The target is an AsnC family transcriptional regulator from Loktanella, possibly just one domain of it.

Target sequence: MTTCVFVQIRCTPGTTYDVADAIALREIHSELYSTSGDFDLLMKAYVPTDRDVGHFINESVAGIKGIERTLTTLTFKAF

Starting antibody Fv, with heavy (H:) and light (L:) chains each numbered sequentially: VH: QVQLVQSGGGVVQPGRSLKLSCLASGYDFDQYFMNWVKQRPGRGLEWIGRINTRNGIIHYNQDFKDRFTISRDKSKNTLYLQMNSLRPEDTAVYYCARYVIIRSADWGQGTLVTVSS VL: DIQMTQSPSTLSASVGDRVTITCKASENIGIRLSWYQQKPGKAPKLLIYGTSNLDTGVPSRFSGSGSGTDFTLTISSLQPDDFATYYCGQGSISSSTFGQGTKVEVK

The two are predicted to dock like this:
């Protein structure tokens, strides 16, 4: 059983590809996109229900140079 | 400067095994995926697989999964390709490559493997 | 598996020519396409990644374009050093495939 979350990631200018590569190596996310607007990347991940969501997502992004901020959106139901 | 130095090739008889090595330097080995790529004489490039050097997870081209095994030794900064039950069609140059988001950015010099009786 | 089809297979050209090589993916790959150059006896060398980004040290006469399924490598004015075989390649975390290659040779 899993919870679907979306994480928007703001990167230091010029670092978006480097950040995406670092996230890819974690192999935690199901999908990763570059985006326009206030954020540069959108990550989709499925978090096991027996895990703390905050801790699990932190494993995806902790220590990655170039991340300025993140915004995590929990989901409750897919339609 | 990124360098990938390959070794371990040679001439072998059908049915035998070889283990190829790829020694990496000039970057943090466990921060990148690494590829193996096959090229038969006069032919194109064929992806064998890639390893996540951080966690050891391997992604294979299904055509190679039965006989070829990718591994690494982080303490030696070395990538390996174990090739078993070799066949004449395995005669090729084998490249290791550092994989950096959607691309094979840095390539080793290639190792020739010749399978013949 | 995603198939990558290059055309032409062989291209004869002269120094100064504008050269265009195409690559077609069997399904939508977005912009996840790279171009490689290979000379006889040498390893492939990355030229372009993400469809249009030149790798460090690649001359500006090389350019890439496209999206989705159709991609193009262009050499605006062919130089003697550019006679080689070119491959497109696509990749995700779990998979990569290459085109069959395009040999650019002296006319």
């Amino acid at each position: 059983m899993t919870t679907c979350v979306f994480v928007q990631i703001r990167c230091t200018p010029g670092t978006t590809y480097d950040v995406a590569d670092a996230i890819a190596l974690r192999e935690i996310h199901s999908e990763l996109y570059s985006t326009s607007g206030d954020f540069d990347l959108l990550m989709k991940a499925y978090v096991p229900t027996d895990r703390d969501v905050g801790h699990f997502i932190n494993e995806s992004v902790a220590g990655i140079k170039g991340i300025e901020r993140t915004l995590t959106t929990l989901t409750f139901k897919a339609f | 400067q990124v360098q990938l130095v390959q070794s371990g090739g040679g001439v072998v008889q059908p049915g035998r095994s070889l283990k190829l090595s790829c020694l990496a330097s000039g970057y943090d080995f466990d921060q990148y995926f690494m590829n193996w790529v096959k090229q038969r004489p006069g032919r194109g490039l064929e992806w064998i697989g890639r390893i996540n050097t951080r966690n050891g997870i391997i992604h294979y081209n299904q055509d190679f999964k039965d006989r070829f095994t990718i591994s690494r030794d982080k303490s030696k900064n070395t990538l390996y390709l174990q090739m078993n039950s070799l066949r004449p069609e395995d005669t090729a140059v084998y490249y290791c490559a550092r994989y950096v988001i959607i691309r094979s950015a840095d390539w080793g010099q290639g190792t020739l493997v010749t399978v013949s009786s | 598996d995603i198939q990558m089809t290059q055309s032409p297979s062989t291209l004869s050209a002269s120094v100064g020519d504008r050269v265009t090589i195409t690559c077609k993916a069997s399904e939508n790959i977005g912009i996840r396409l790279s171009w490689y150059q290979q000379k006889p006896g040498k390893a492939p060398k990355l030229l372009i990644y993400g469809t249009s980004n030149l790798d460090t040290g690649v001359p500006s006469r090389f350019s890439g374009s496209g999206s989705g399924t159709d991609f193009t490598l262009t050499i605006s004015s062919l130089q003697p050093d550019d006679f080689a075989t070119y491959y497109c390649g696509q990749g995700s975390i779990s998979s990569s495939t290459f085109g069959q290659g395009t040999k650019v040779e002296v006319k």

Every structure and binding effect here is predicted by computer, not measured in a lab.

Q: The starting antibody has no reliable pose, so H:N55 in CDR-H2 has no contacts to report. Does H:N55K make it stickier in the predictions?

A: Yes, it is predicted to be stickier. The lysine lies against target R26 and hydrogen bonds to its backbone, probably helped by its long reach. This mutant becomes the current lead.

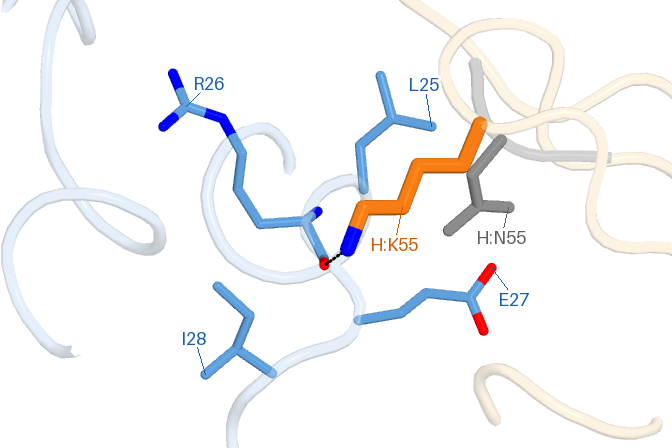
H:N55K near target L25, R26, E27 and I28, with the old side chain gray, the new one orange and target residues blue. Here and below, any dashes link polar atoms that lie close in one sampled model; the description keeps to bonds found in a majority of the models.

Q: H:Y32 in CDR-H1 grazes target L25, while H:R54 in CDR-H2 rests on target L25 and R26. Is H:Y32H+H:R54Y a weaker or stronger predicted partner?

A: Stronger, the modelling suggests, and both substitutions carry forward. The histidine still grazes L25, and the tyrosine covers L25 and R26 without putting a positive charge beside R26. Elsewhere, H:R103 gains a backbone hydrogen bond to target D21 and L:I31 meets target Y17, while H:F33 leaves target E27. Relieving charge repulsion may help, but neither substitution is tested alone.

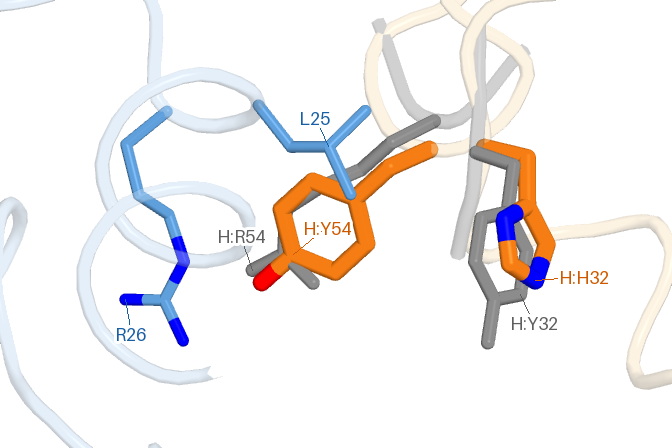
H:Y32H+H:R54Y with target L25 and R26.

Q: H:N52 in CDR-H2 touches and hydrogen bonds to target E27 and L25, the latter through L25's backbone. H:R103 in CDR-H3 has a salt bridge to target D18, plus its backbone bond to D21. Does H:N52T+H:R103N gain or lose computed affinity?

A: It loses a great deal of computed affinity, and no dependable pose remains. Both substitutions disturb polar contacts, so this mutant alone cannot tell us which matters.

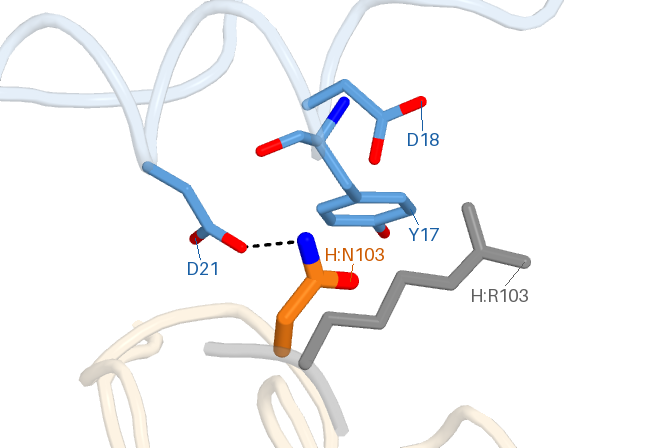
H:R103N with target Y17, D18 and D21.

Q: H:K55 leans on target R26 and bonds to its backbone. Is H:K55R a good or bad idea for predicted binding?

A: Neither, really. Predicted binding holds steady. Arginine, another long hydrogen bond donor, keeps the backbone bond, though it loses the packing. The current lead keeps lysine.

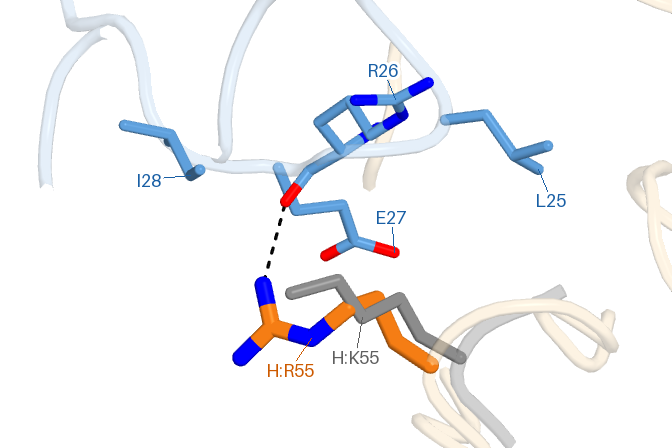
H:K55R with target L25, R26, E27 and I28.

Q: H:H59 in CDR-H2 hydrogen bonds to target E27, and H:I101 in CDR-H3 makes a backbone hydrogen bond with target D21. Does H:H59F+H:I101Y make the modelled binder stickier?

A: No, it is predicted to be far less sticky, with no settled pose. Phenylalanine cannot replace the histidine's hydrogen bond, and tyrosine may crowd CDR-H3. Either could be responsible.

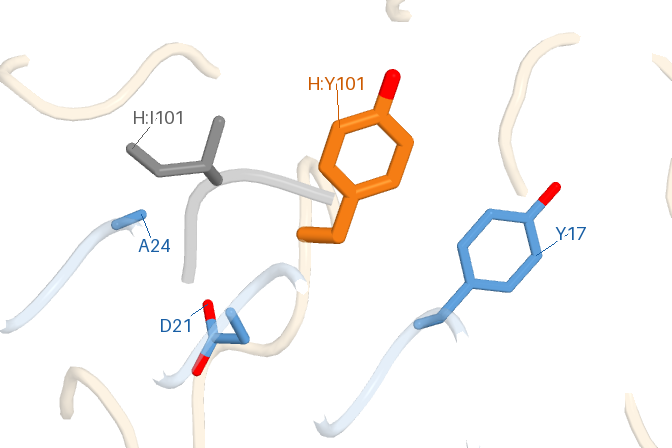
H:I101Y with target Y17, D21 and A24.

Q: Between them, H:N52 and H:K55 hydrogen bond to target E27 and the backbone of L25 and R26. Is H:N52H+H:K55Q a weaker or stronger predicted partner?

A: Much weaker, the prediction says, and its placement is uncertain. Both new residues can form hydrogen bonds, so geometry or the lost charge may matter, but their effects cannot be separated.

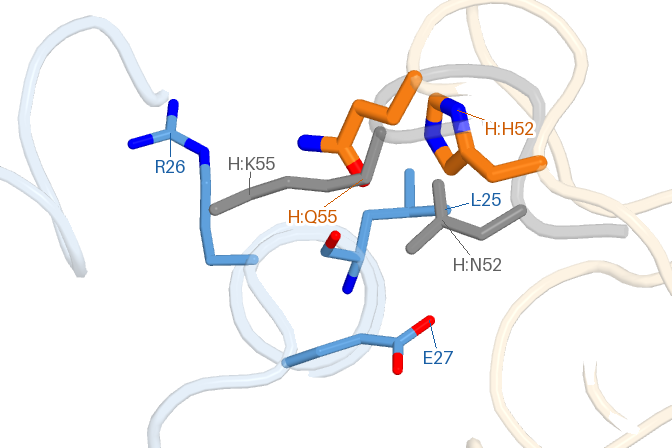
H:N52H+H:K55Q laid onto the earlier design's pose, with target L25, R26 and E27.

Q: H:F33 in CDR-H1 sits against target A24 and L25. Does H:F33K gain or lose computed affinity?

A: Computed affinity falls sharply, and no convincing pose emerges. Alanine and leucine offer a greasy surface, which likely suits an aromatic ring much better than a charged amine.

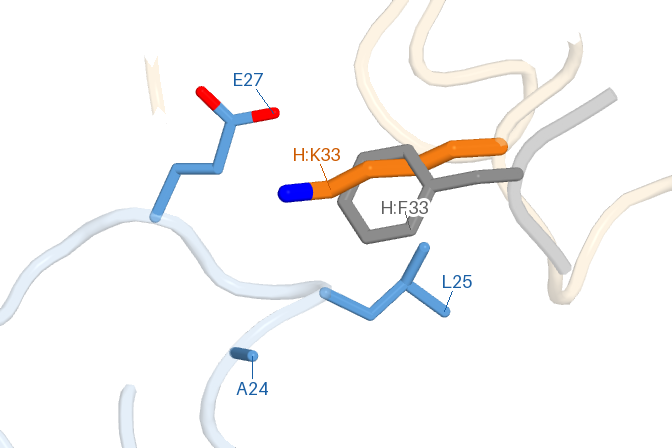
H:F33K with target A24, L25 and E27.

Q: H:K55 holds the backbone of target R26, and L:N53 in CDR-L2 just brushes target Y17. Is H:K55I+L:N53L a good or bad idea for predicted binding?

A: Bad idea, as predicted binding drops steeply. The isoleucine touches target E27 instead, while the leucine still only brushes Y17. The H:R103 backbone bond to D21 goes, as do the L:I31 and L:Y49 contacts with Y17. Isoleucine's inability to make a side-chain hydrogen bond is a plausible cause.

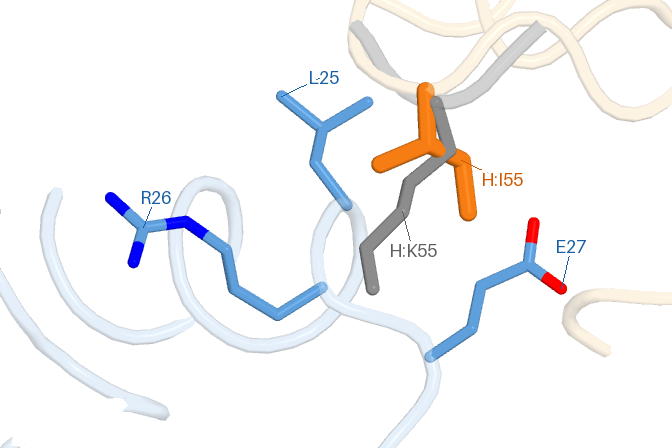
H:K55I with target L25, R26 and E27.

Q: Starting again from that faint contact between L:N53 and target Y17, does L:N53L alone make the modelled binder stickier?

A: No, it is predicted to be about equally sticky and is not kept. The leucine settles against Y17 but L:I31 loses touch with it, an apparently even trade. This points to H:K55I as the main problem in the previous mutant.

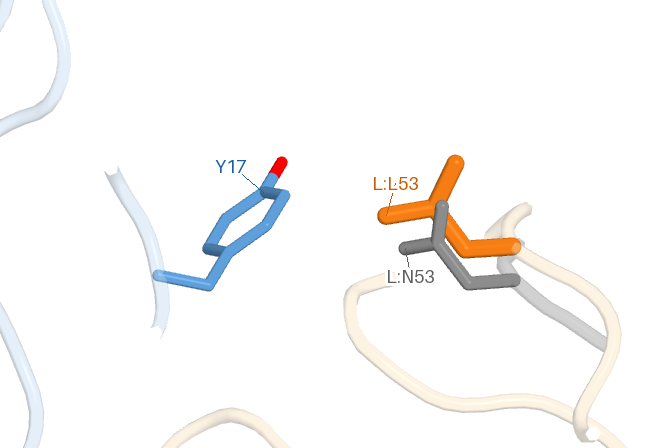
L:N53L with target Y17.

Q: H:R103 pairs with the charge of target D18 and makes a backbone bond with D21. Is H:R103K a weaker or stronger predicted partner?

A: Apparently neither, in the model. Lysine preserves both interactions, as its similar charge and reach would suggest, and H:F33 regains target E27. The current lead keeps arginine.

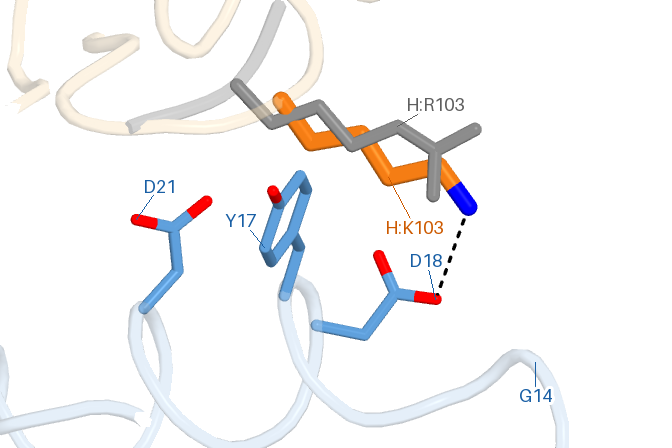
H:R103K with target G14, Y17, D18 and D21.

Q: H:H32 makes only glancing contact with target L25. Does H:H32P gain or lose computed affinity?

A: It loses computed affinity heavily, leaving no trustworthy pose. So small a contact does not explain this. Proline restricts the backbone and may distort CDR-H1 right beside H:F33.

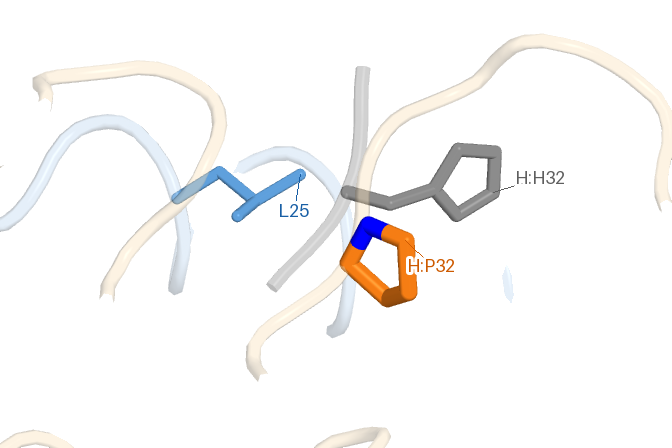
H:H32P with target L25.

Q: H:H32 skims target L25, and H:H59 hydrogen bonds to target E27. Is H:H32M+H:H59M a good or bad idea for predicted binding?

A: Bad idea. Predicted binding plunges, and the pose becomes unreliable. Both mutants that remove the H:H59 hydrogen bond fare poorly, though each carries a second substitution that could be to blame.

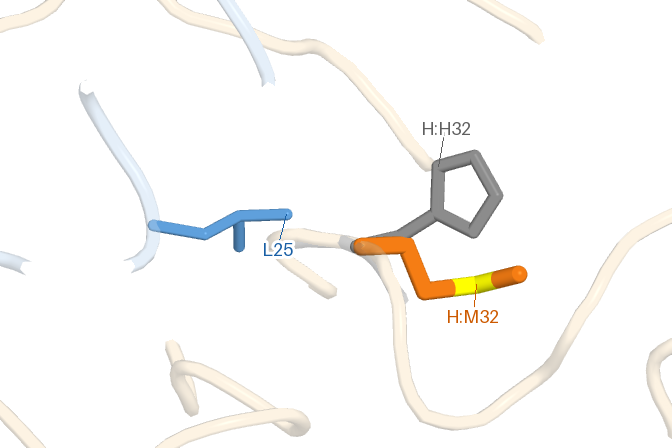
H:H32M with target L25.

Q: H:F33 covers target A24 and L25. Does H:F33R make the modelled binder stickier?

A: No, it is predicted to be much less sticky, without a credible pose. Arginine fares like lysine, reinforcing the inference that this nonpolar patch disfavors positive charge.

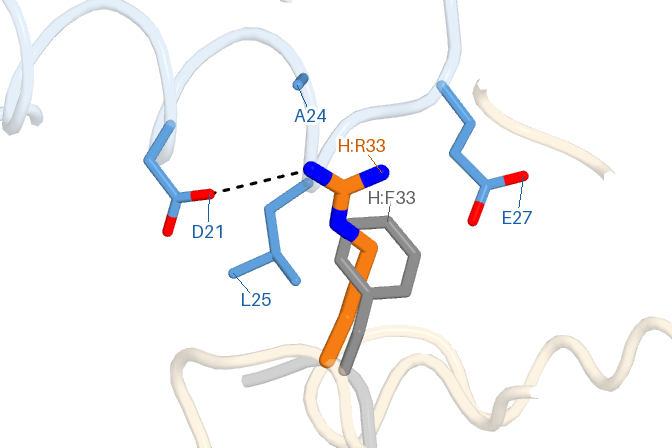
H:F33R with target D21, A24, L25 and E27.

Q: H:K55 engages target R26, while H:R103 engages target D18 and D21. Is H:K55W+H:R103G a weaker or stronger predicted partner?

A: Weaker, the modelling suggests. Tryptophan keeps both the packing and the backbone bond with R26, but glycine makes no lasting contact. H:I102 loses its backbone bond to D21, H:I57 leaves E27 and L:I31 leaves Y17. New contacts from H:I101 to target A20 and D21, and from L:I93 to target H29, apparently fail to compensate. The glycine is the likelier cause, though it is not tested alone.

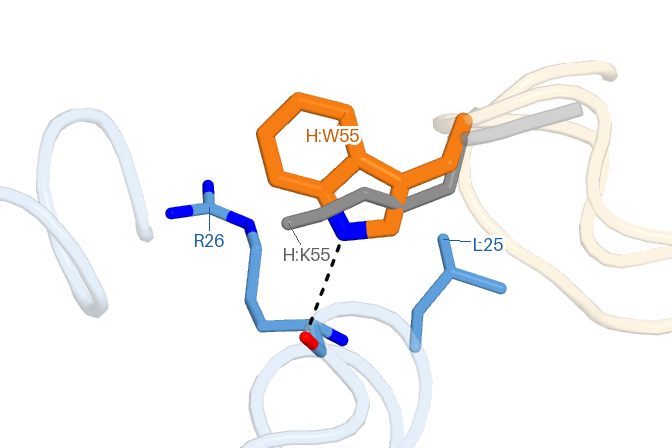
H:K55W with target L25 and R26.

Q: H:I101 bonds to target D21 through its backbone. Does H:I101L gain or lose computed affinity?

A: Neither, as computed affinity is essentially unchanged. The leucine gives up that bond and nestles against target A24, which may offset the loss. Isoleucine stays.

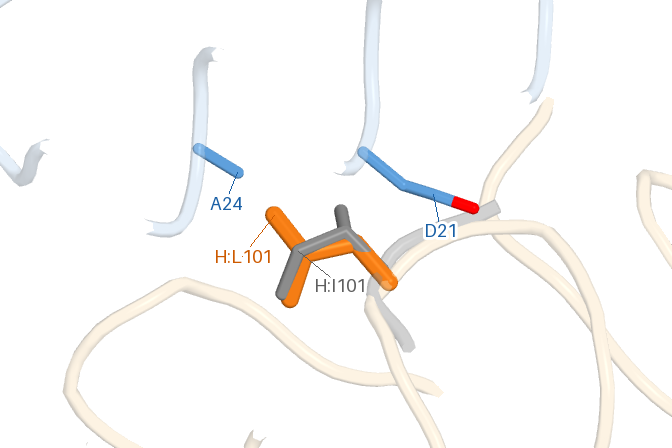
H:I101L with target D21 and A24.

Q: L:N53 scarcely reaches target Y17. Is L:N53I a good or bad idea for predicted binding?

A: Neither, really. Predicted binding stays level. Like leucine, isoleucine gains contact with Y17 as L:I31 loses it, so extra hydrophobicity here seems to buy nothing. The current lead stands.

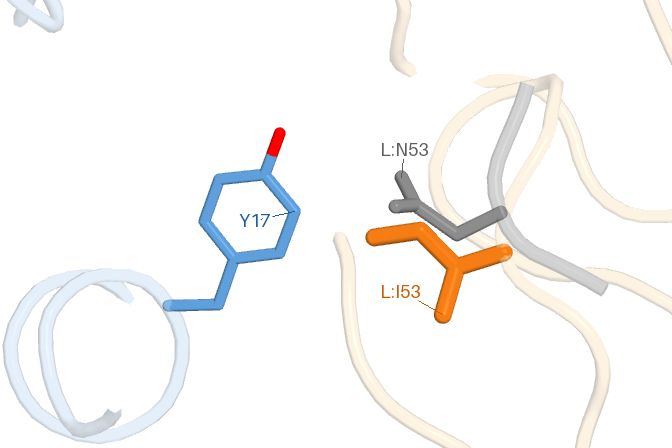
L:N53I with target Y17.

Q: H:R103 has its salt bridge to target D18 and its backbone bond to D21. Does H:R103N alone make the modelled binder stickier?

A: No, it is predicted to be about as sticky, so arginine stays. Asparagine hydrogen bonds to D18 and keeps the D21 bond, suggesting that the charge is dispensable. That makes H:N52T the likely culprit in the earlier H:N52T+H:R103N mutant.

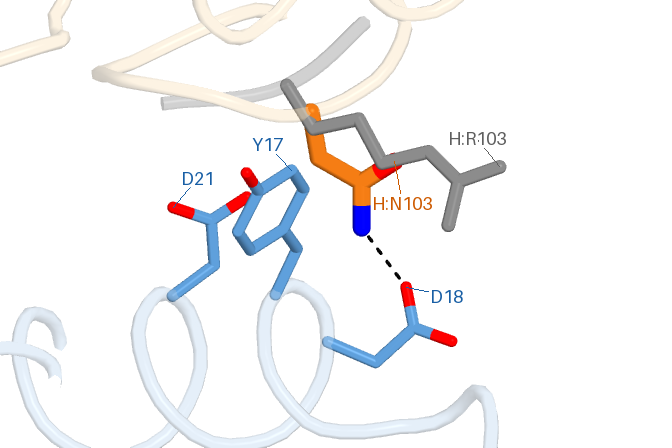
H:R103N with target Y17, D18 and D21.

Q: H:V100 in CDR-H3 presses against target D21. Is H:V100G a weaker or stronger predicted partner?

A: Stronger, according to the prediction, and it becomes the current lead. Glycine hardly touches D21, but neighboring H:I101 now fits against both D21 and A24. Removing the branched side chain may give the loop room or flexibility to settle onto the helix.

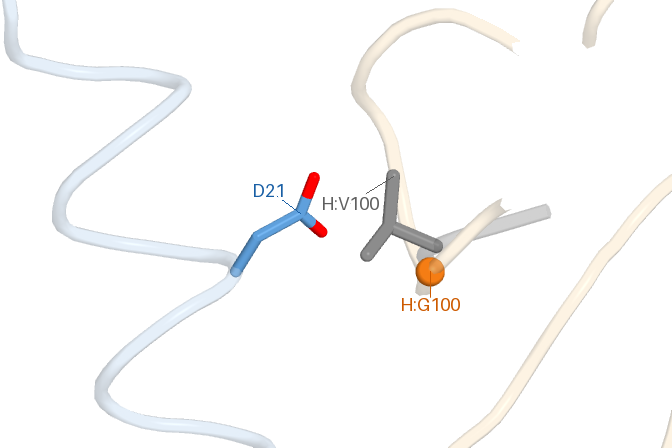
H:V100G with target D21.

The best design overall is H:Y32H+H:R54Y+H:N55K+H:V100G. It is predicted to bind far better than the start, with moderate confidence in its interface.

Final sequence: VH: QVQLVQSGGGVVQPGRSLKLSCLASGYDFDQHFMNWVKQRPGRGLEWIGRINTYKGIIHYNQDFKDRFTISRDKSKNTLYLQMNSLRPEDTAVYYCARYGIIRSADWGQGTLVTVSS VL: DIQMTQSPSTLSASVGDRVTITCKASENIGIRLSWYQQKPGKAPKLLIYGTSNLDTGVPSRFSGSGSGTDFTLTISSLQPDDFATYYCGQGSISSSTFGQGTKVEVK

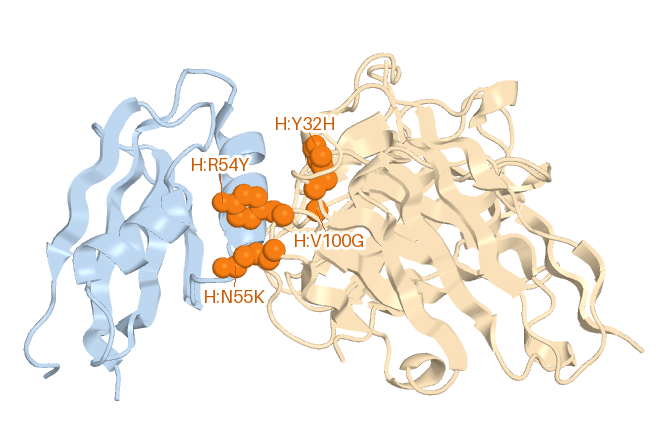
The whole final complex, with the target pale blue, the binder pale orange and side chains that differ from the start as orange spheres.

So what does this target want? Along its helical stretch from Y17 to R26, the predictions favor nonpolar cover combined with well-placed hydrogen bonds. H:I101, H:I102 and H:R103 make backbone bonds with target D21, and glycine is preferred to valine at H:100. Arginine, lysine or asparagine at H:103 can engage target D18. Target Y17 is covered by H:I102, H:R103, L:I31 and L:Y49, while target A24 and L25 suit the ring of H:F33.

At target R26, the predictions favor H:Y54 and a long donor such as lysine or arginine at H:55, although the final model shows only packing there. In the adjoining loop, target E27 takes hydrogen bonds from H:N52 and H:H59, with H:I57 and L:I93 alongside.

The predictions argue most clearly against positive charge at H:33 and proline at H:32. Less directly, they discourage isoleucine at H:55, glycine at H:103, and replacing H:N52 or H:H59.